Mutating a minibinder against a clostridial YbaK domain protein

The target was the YbaK/proline--tRNA ligase associated domain protein from Clostridia.

Target sequence: MEKIYTTEPTEIEQKVYDILDELGVDYGVVEHEPLYTAEDLNKIKEQAPGLHAKNLFLRNAKGNKYYLIVAEDSKPVNLKEVKKLIGSTNLSFASEDRLMKVLKLVPGSVNPFSLVNDEEKVVELYIEKELLSGELLNFHPNVNYKTVTISLDGLKKYLDHIGVTLNEIEL

Starting binder: MTKKEANELHERLIAEMTEKIKNSAGREDGQRIFIEFVRKLFEVDKEQPNADLDYFMQKLQPV

This is the structural model for those sequences.
């Protein structure tokens, strides 16, 4: 797949590409205007074919366990239903400070590639079953002005390499 | 504040963020504006629990 961008990768972005390249995984990259809202995502769907997702970085009530919930981008996610399905205490969105501590990200670019930064393995990954039927998936590479297109098999190779279990969730 | 008033406040904050980013000096400035806005959403939710933070966070590229 093509890699179409002009802005040089940042260190956190390059880490993703280096791992994918090491694994021999095929992936595409497109550069676009920064995306700040879910509505903004519609602006780039022609450039990045395949399924698009929303990525919810949640924490339990105690704040000692985290969850990355990856769902189809237009689907509203009920956190009370997620709590029941994954067997957690009350869930809430993790704050900016927790996002930086755990995933080394600022708001706006939450994605499953960033799980390489979860050194303490405090994040559980859940991907919606509907997304697992897609051939191609799209995620930010730790920045919100680029999008990576990758196959499900390519994503699984990346996750296996970094020691992350892909859990399926039906939302 | 009522739930309706809190939700209207969040809608207004999103619109204000969008306008500020449109007028920003570039990508870094826009990112700073967005981070400050997300921080404000968490602060408003703490003070105004009638707002549905989960709904508004899902309108953004999530934290």
């Amino acid at each position: 797949m093509e890699k179409i961008y002009t802005t040089e990768p940042t260190e956190i972005e390059q880490k993703v590409y280096d791992i994918l390249d090491e694994l021999g995984v095929d992936y595409g990259v497109v550069e676009h205007e920064p995306l700040y809202t879910a509505e903004d995502l519609n602006k780039i769907k022609e450039q990045a074919p395949g399924l698009h997702a929303k990525n919810l970085f949640l924490r339990n009530a105690k704040g000692n366990k985290y969850y990355l919930i990856v769902a189809e981008d237009s689907k509203p996610v009920n956190l009370k239903e997620v709590k029941k399905l994954i067997g957690s205490t009350n869930l809430s969105f993790a704050s900016e400070d927790r996002l930086m501590k755990v995933l080394k990200l600022v708001p706006g670019s939450v994605n499953p590639f960033s799980l390489v930064n979860d050194e303490e393995k405090v994040v559980e990954l859940y991907i919606e079953k509907e997304l697992l039927s897609g051939e191609l998936l799209n995620f930010h590479p730790n920045v919100n002005y680029k999008t990576v297109t990758i196959s499900l098999d390519g994503l699984k190779k990346y996750l296996d390499h970094i020691g992350v279990t892909l859990n399926e969730i039906e939302l | 504040m009522t739930k309706k008033e809190a939700n209207e406040l969040h809608e207004r904050l999103i619109a204000e963020m969008t306008e500020k980013i449109k007028n920003s000096a570039g990508r870094e400035d826009g990112q700073r504006i967005f981070i400050e806005f997300v921080r404000k959403l968490f602060e408003v939710d703490k003070e105004q629990p009638n707002a549905d933070l989960d709904y508004f966070m899902q309108k953004l590229q999530p934290v």

Every structure and binding outcome here was computed, and none was measured.

The first variant combined G30L, in binder helix 2, with L60K, in the binder's C-terminal tail, and was predicted to bind far worse. G30 had only grazed target Y36, and L60 the target loop at Y36 and T37 and the adjoining A38. The variant could not be placed reliably on the target, so its contacts offered no explanation, and either mutation could have been responsible. The start remained the incumbent, the best design so far.

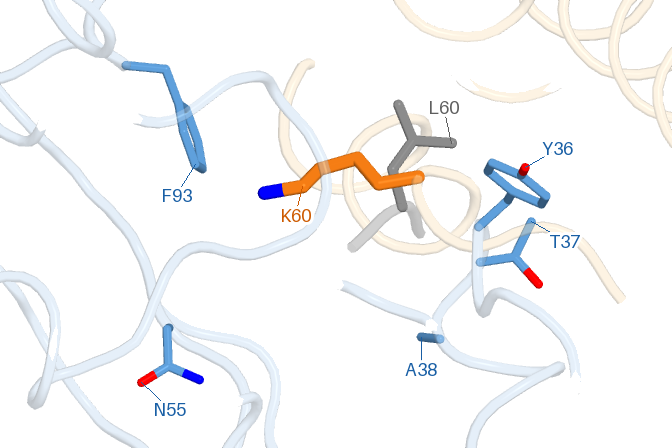
L60K laid onto the earlier design's pose near target Y36, T37 and A38, with the old side chain gray, the new one orange and target residues blue. Only one of the repeated predictions is pictured each time, with dashes for its possible hydrogen bonds; some don't hold up in repeat predictions, and the text doesn't count them.

L60D alone was predicted to be harmful. Aspartate brushed the same residues as leucine, but the backbone hydrogen bond from binder Q61 to target Y36 disappeared, as did the packing of binder F34 and V63 against target G108 and F93, respectively. Leucine may have helped to position the tail despite making little contact itself.

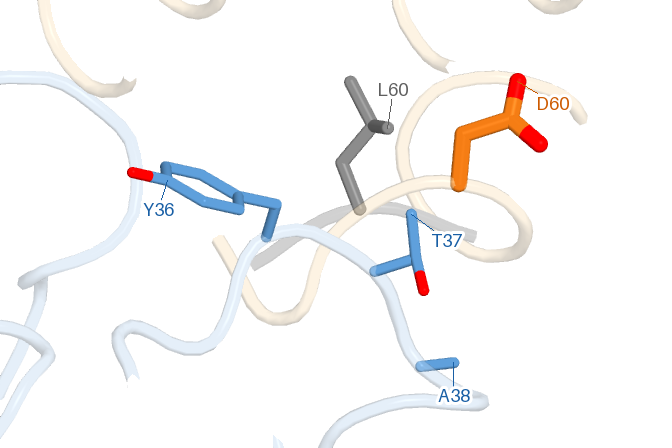
L60D beside target Y36, T37 and A38.

R27L, in helix 2, was predicted to be harmless. Arginine had formed a hydrogen bond with target T7 and a salt bridge with target E31. Leucine gave up both, kept the contact with target Y145 and added one with P34, so nonpolar packing perhaps offset the lost polar bonds. With no advantage, it was not carried forward.

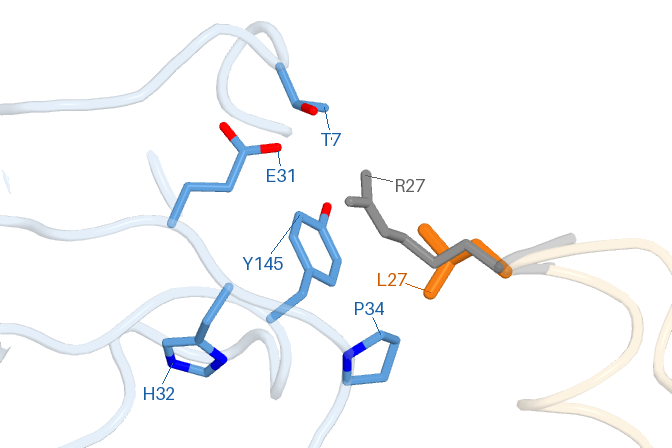
R27L among target T7, E31, P34 and Y145.

Two tail mutations, Q61N and V63L, left predicted binding about the same. Asparagine retained the backbone bond to target Y36 and added hydrogen bonds to target H140 and the L35 backbone. Residue 63 moved from target F93 to L41, A53 and H140, while binder P62 gained a backbone bond to target V110. These new contacts did not add up to a better design, and the incumbent stayed.

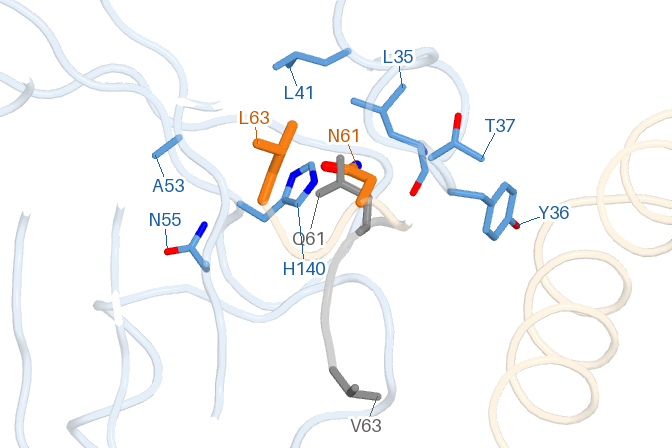
Q61N and V63L with target L35, Y36, L41, A53 and H140.

With L53F, in helix 3, the design was predicted to bind better. Neither side chain touched the target steadily. The change appeared at binder Q31, which exchanged its hydrogen bond to the target P107 backbone for bonds to Y36 and N144 and packing against Y36. The larger ring may have adjusted how the binder's helices sat together, although the contacts did not establish this. The variant became the incumbent.

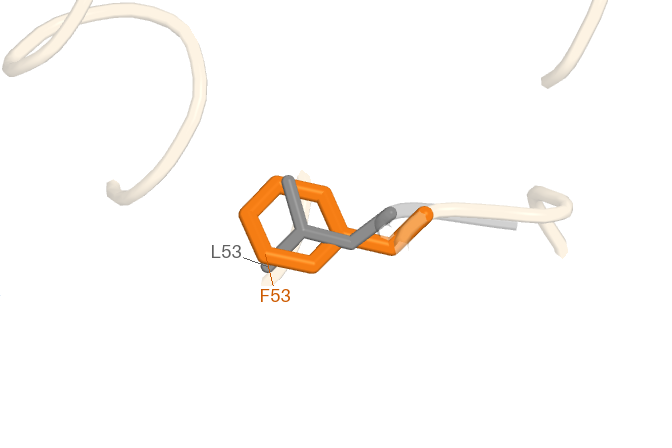
L53F, with no target residue near enough to be drawn.

F42T, in helix 2, was predicted to be harmful. Phenylalanine had lain against target F93, A94 and S95, whereas threonine made no lasting contact, probably because it was too short to cover that loop. Binder V38 also lost its packing against target P107, and binder Q31 gave back some of its recent contacts.

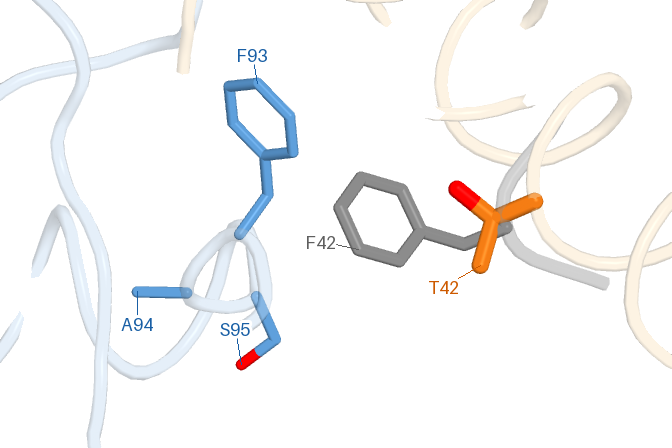
F42T facing target F93, A94 and S95.

Pairing D54N in helix 3 with L60Y in the tail gave a variant predicted to bind worse. Asparagine rested against target L79 and F93 just as aspartate had. Tyrosine settled against target T37, but binder Q31 and F34 lost packing with target Y36 and G108, respectively. The bulky tyrosine was a plausible cause, though neither mutation was tested alone.

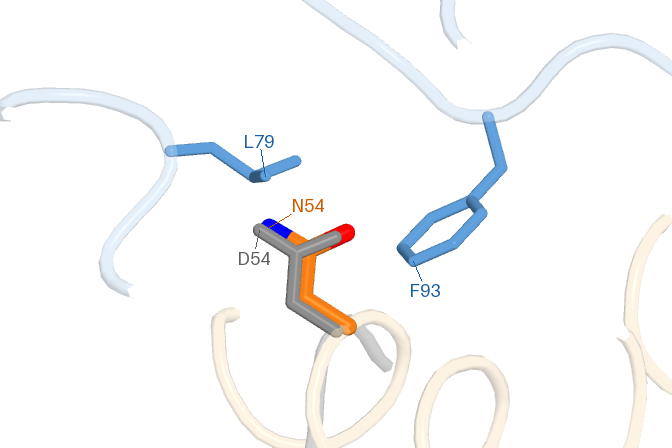
D54N next to target L79 and F93.

The tail mutation P62G was predicted to be helpful. Proline had leaned on target N55, while glycine formed backbone hydrogen bonds with target G108, S109 and V110. Binder Q61 also gained bonds to the backbone of target L35 and G108, although binder F34 lost contact with G108. Unlike proline, glycine has an amide hydrogen to donate and adopts a wide range of backbone angles, which likely let the tail fit along this loop. G62 joined F53 in the incumbent.

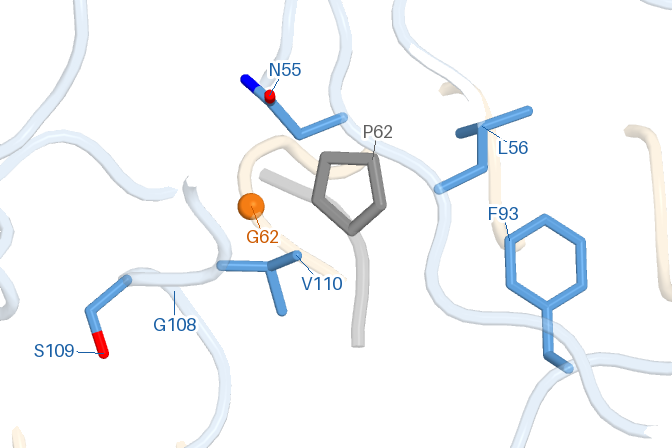
P62G with target N55, G108, S109 and V110.

Next came F34L in helix 2 with N50D in the loop before helix 3, and the pair was predicted to be helpful. Leucine kept the contacts with target Y36 and P107, so an aromatic ring seemed unnecessary, and residue 50 had no stable target contact in either form. Binder F53 now reached target F93, and binder V63 made a backbone bond to target N55. Binder I35 shifted from target V106 to P107, while binder Q31 and V38 each lost a contact. Neither mutation could be credited separately, and both entered the incumbent.

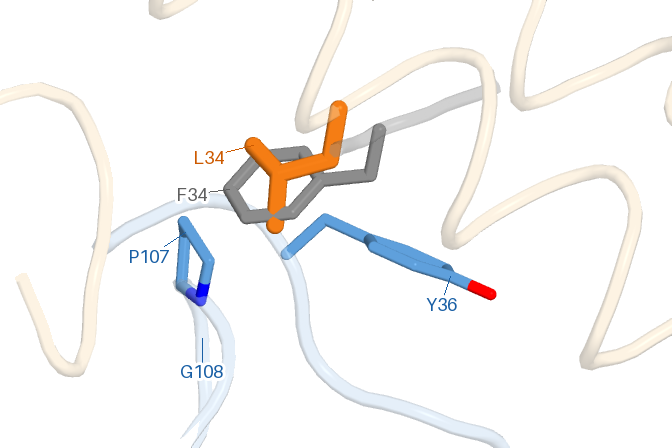
F34L beside target Y36, P107 and G108.

I35L in helix 2 and Q61V in the tail were together predicted to be harmless. Leucine met target E96 and P107, as isoleucine had. Valine lost glutamine's hydrogen bonds to target L35, G108 and H140, but preserved the backbone bond to Y36 and reached L41. This suggested that the backbone mattered more than the side chain at position 61. Neither mutation was kept.

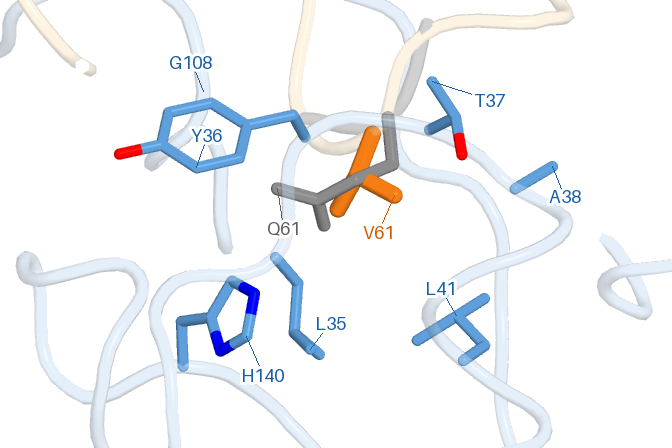
Q61V among target L35, Y36, L41, G108 and H140.

A variant carrying L60E and Q61N in the tail was predicted to bind far worse. In the incumbent, L60 had skimmed target Y36, T37 and A38, next to the hydrogen bond network of binder Q61. The variant yielded no trustworthy bound structure to compare. Since Q61N had been tolerated in an earlier pair, suspicion fell on the glutamate.

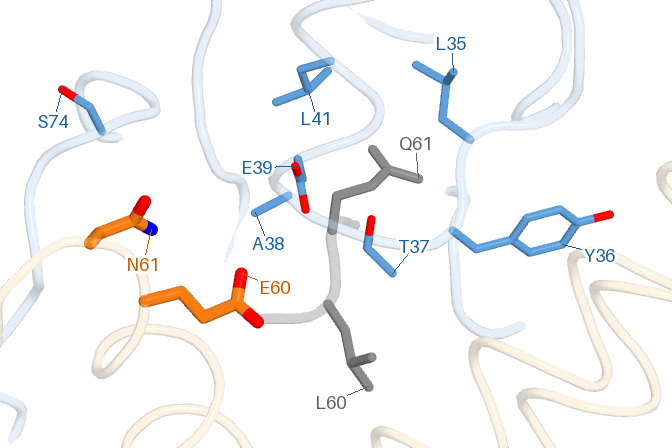
L60E and Q61N laid onto the earlier design's pose near target L35, Y36, T37, A38 and E39.

On its own, L60R was predicted to be very harmful. Arginine kept leucine's glancing contacts and also brushed target P107, but binder Q61 lost its bonds to the backbone of target L35 and G108. Charges of both signs had now fared poorly at position 60, pointing to a need for leucine's shape or nonpolar character.

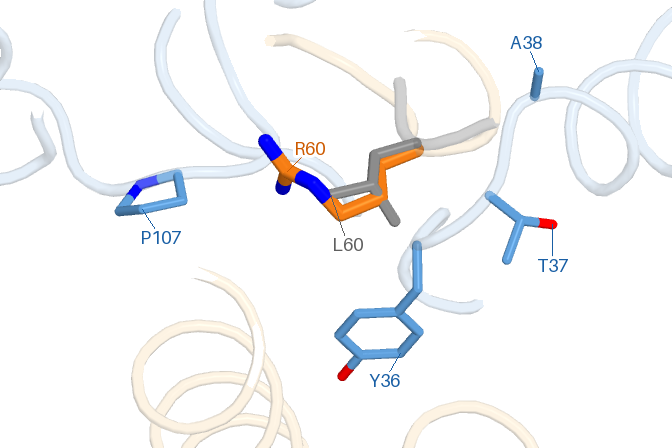
L60R near target Y36, T37, A38 and P107.

With I35R in helix 2 and F53E in helix 3, predicted binding was far worse. Arginine preserved isoleucine's packing and added a salt bridge to target E96. Glutamate, however, lost the ring's contact with target F93, and binder D54 lost its hold on F93 too. Placing a charge by this hydrophobic patch may have outweighed the new salt bridge, but the two effects were not separated.

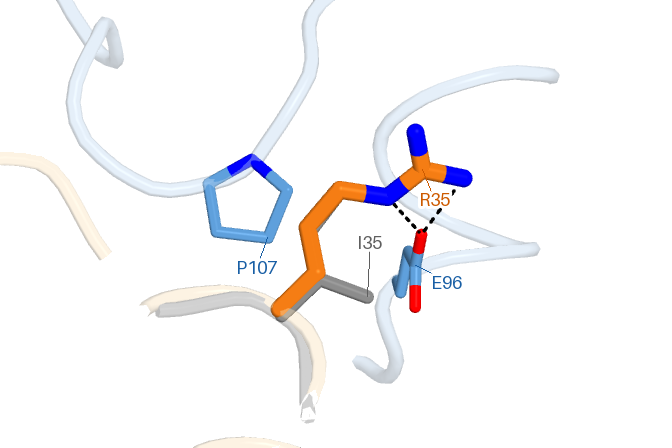
I35R facing target E96 and P107.

M17R in helix 1, together with R39F in helix 2, was predicted to be strongly harmful. Residue 17 only grazed target T37, before and after. Phenylalanine at 39 removed the salt bridge to target E96 and made no steady contact in return. That loss could have explained the result, as could a disturbance of the binder's own packing by the charge at 17.

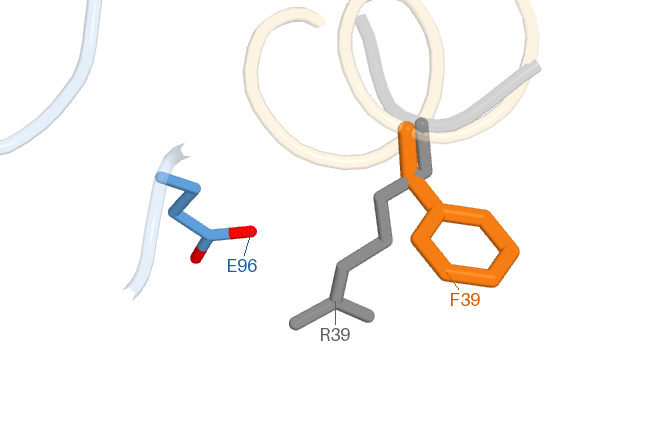
R39F opposite target E96.

Q61N by itself was predicted to be harmless. The shorter amide reproduced glutamine's contacts with target L35, Y36, T37, G108 and H140, and added a bond between its own backbone and that of G108. It was not adopted, but it implicated L60E in the earlier outcome of that pair on the same incumbent.

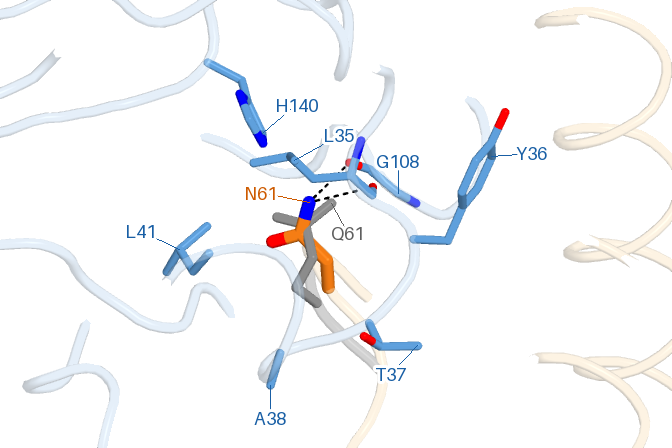
Q61N with target L35, Y36, T37, G108 and H140.

At the same position, Q61H made little difference to predicted binding. Histidine kept the bonds to target Y36 and H140, packed against H140 and paired its backbone with G108. The bond to target L35 was lost, as was the one from binder V63 to target N55. Once again a tolerated side chain had left the Y36 backbone bond intact. The incumbent kept glutamine.

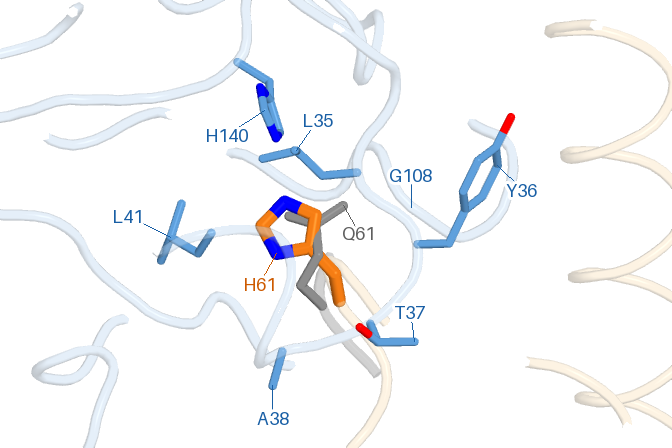
Q61H with target L35, Y36, T37, G108 and H140.

The variant with G26Y, in the loop before helix 2, and F42R, within that helix, was predicted to bind worse. Glycine had lightly touched target Y36, and tyrosine found no regular partner. Arginine replaced the ring's packing across target F93, A94 and S95 with hydrogen bonds to the F93 and A94 backbone, and binder F53 lost contact with F93. As with F42T, losing the ring was a likely cost, though G26Y may have contributed.

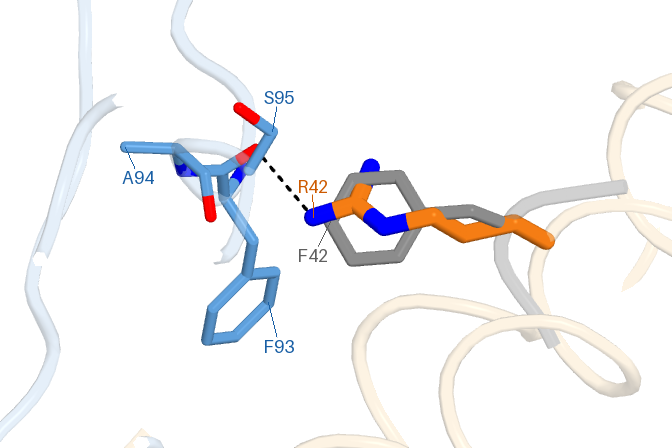
F42R facing target F93, A94 and S95.

The best design overall carried F34L, N50D, L53F and P62G. It was predicted to bind far better than the start, and its interface was modelled with confidence.

Final binder: MTKKEANELHERLIAEMTEKIKNSAGREDGQRILIEFVRKLFEVDKEQPDADFDYFMQKLQGV

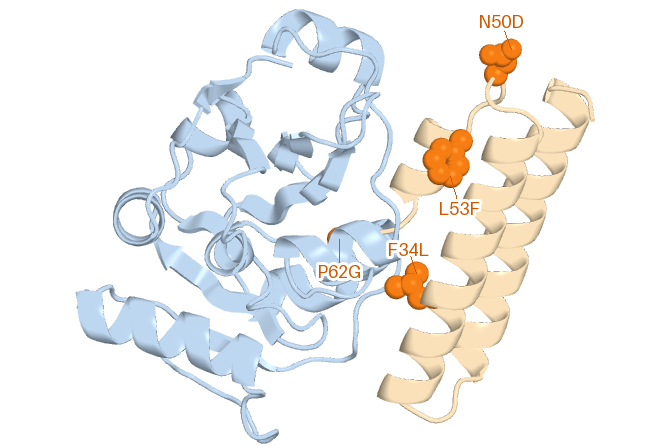
The whole final complex, with the target pale blue, the binder pale orange and the side chains that differ from the start as orange spheres.

Against this target, the predictions favored nonpolar cover for two patches. Target F93 was surrounded by binder F42, F53, M57 and V63, with phenylalanine the best residue tried at both 42 and 53. Target Y36 and P107 were served by the aliphatic side chains of binder I21, L34 and I35. Among polar contacts, binder Q58 bonded to target K54 and V77 but was never varied. The salt bridge from binder R39 to target E96 seemed worth keeping, on the evidence of one paired mutation, whereas binder R27 could give way to leucine.

In the tail, the predictions favored backbone pairing with the target: glycine at 62 to follow target G108 through V110, and a residue at 61 that preserved the bond to target Y36, as glutamine, asparagine, histidine and valine all did. They argued against exchanging F42 for a small or charged residue and, most consistently, against replacing L60, above all with a charge, even though that leucine scarcely met the target.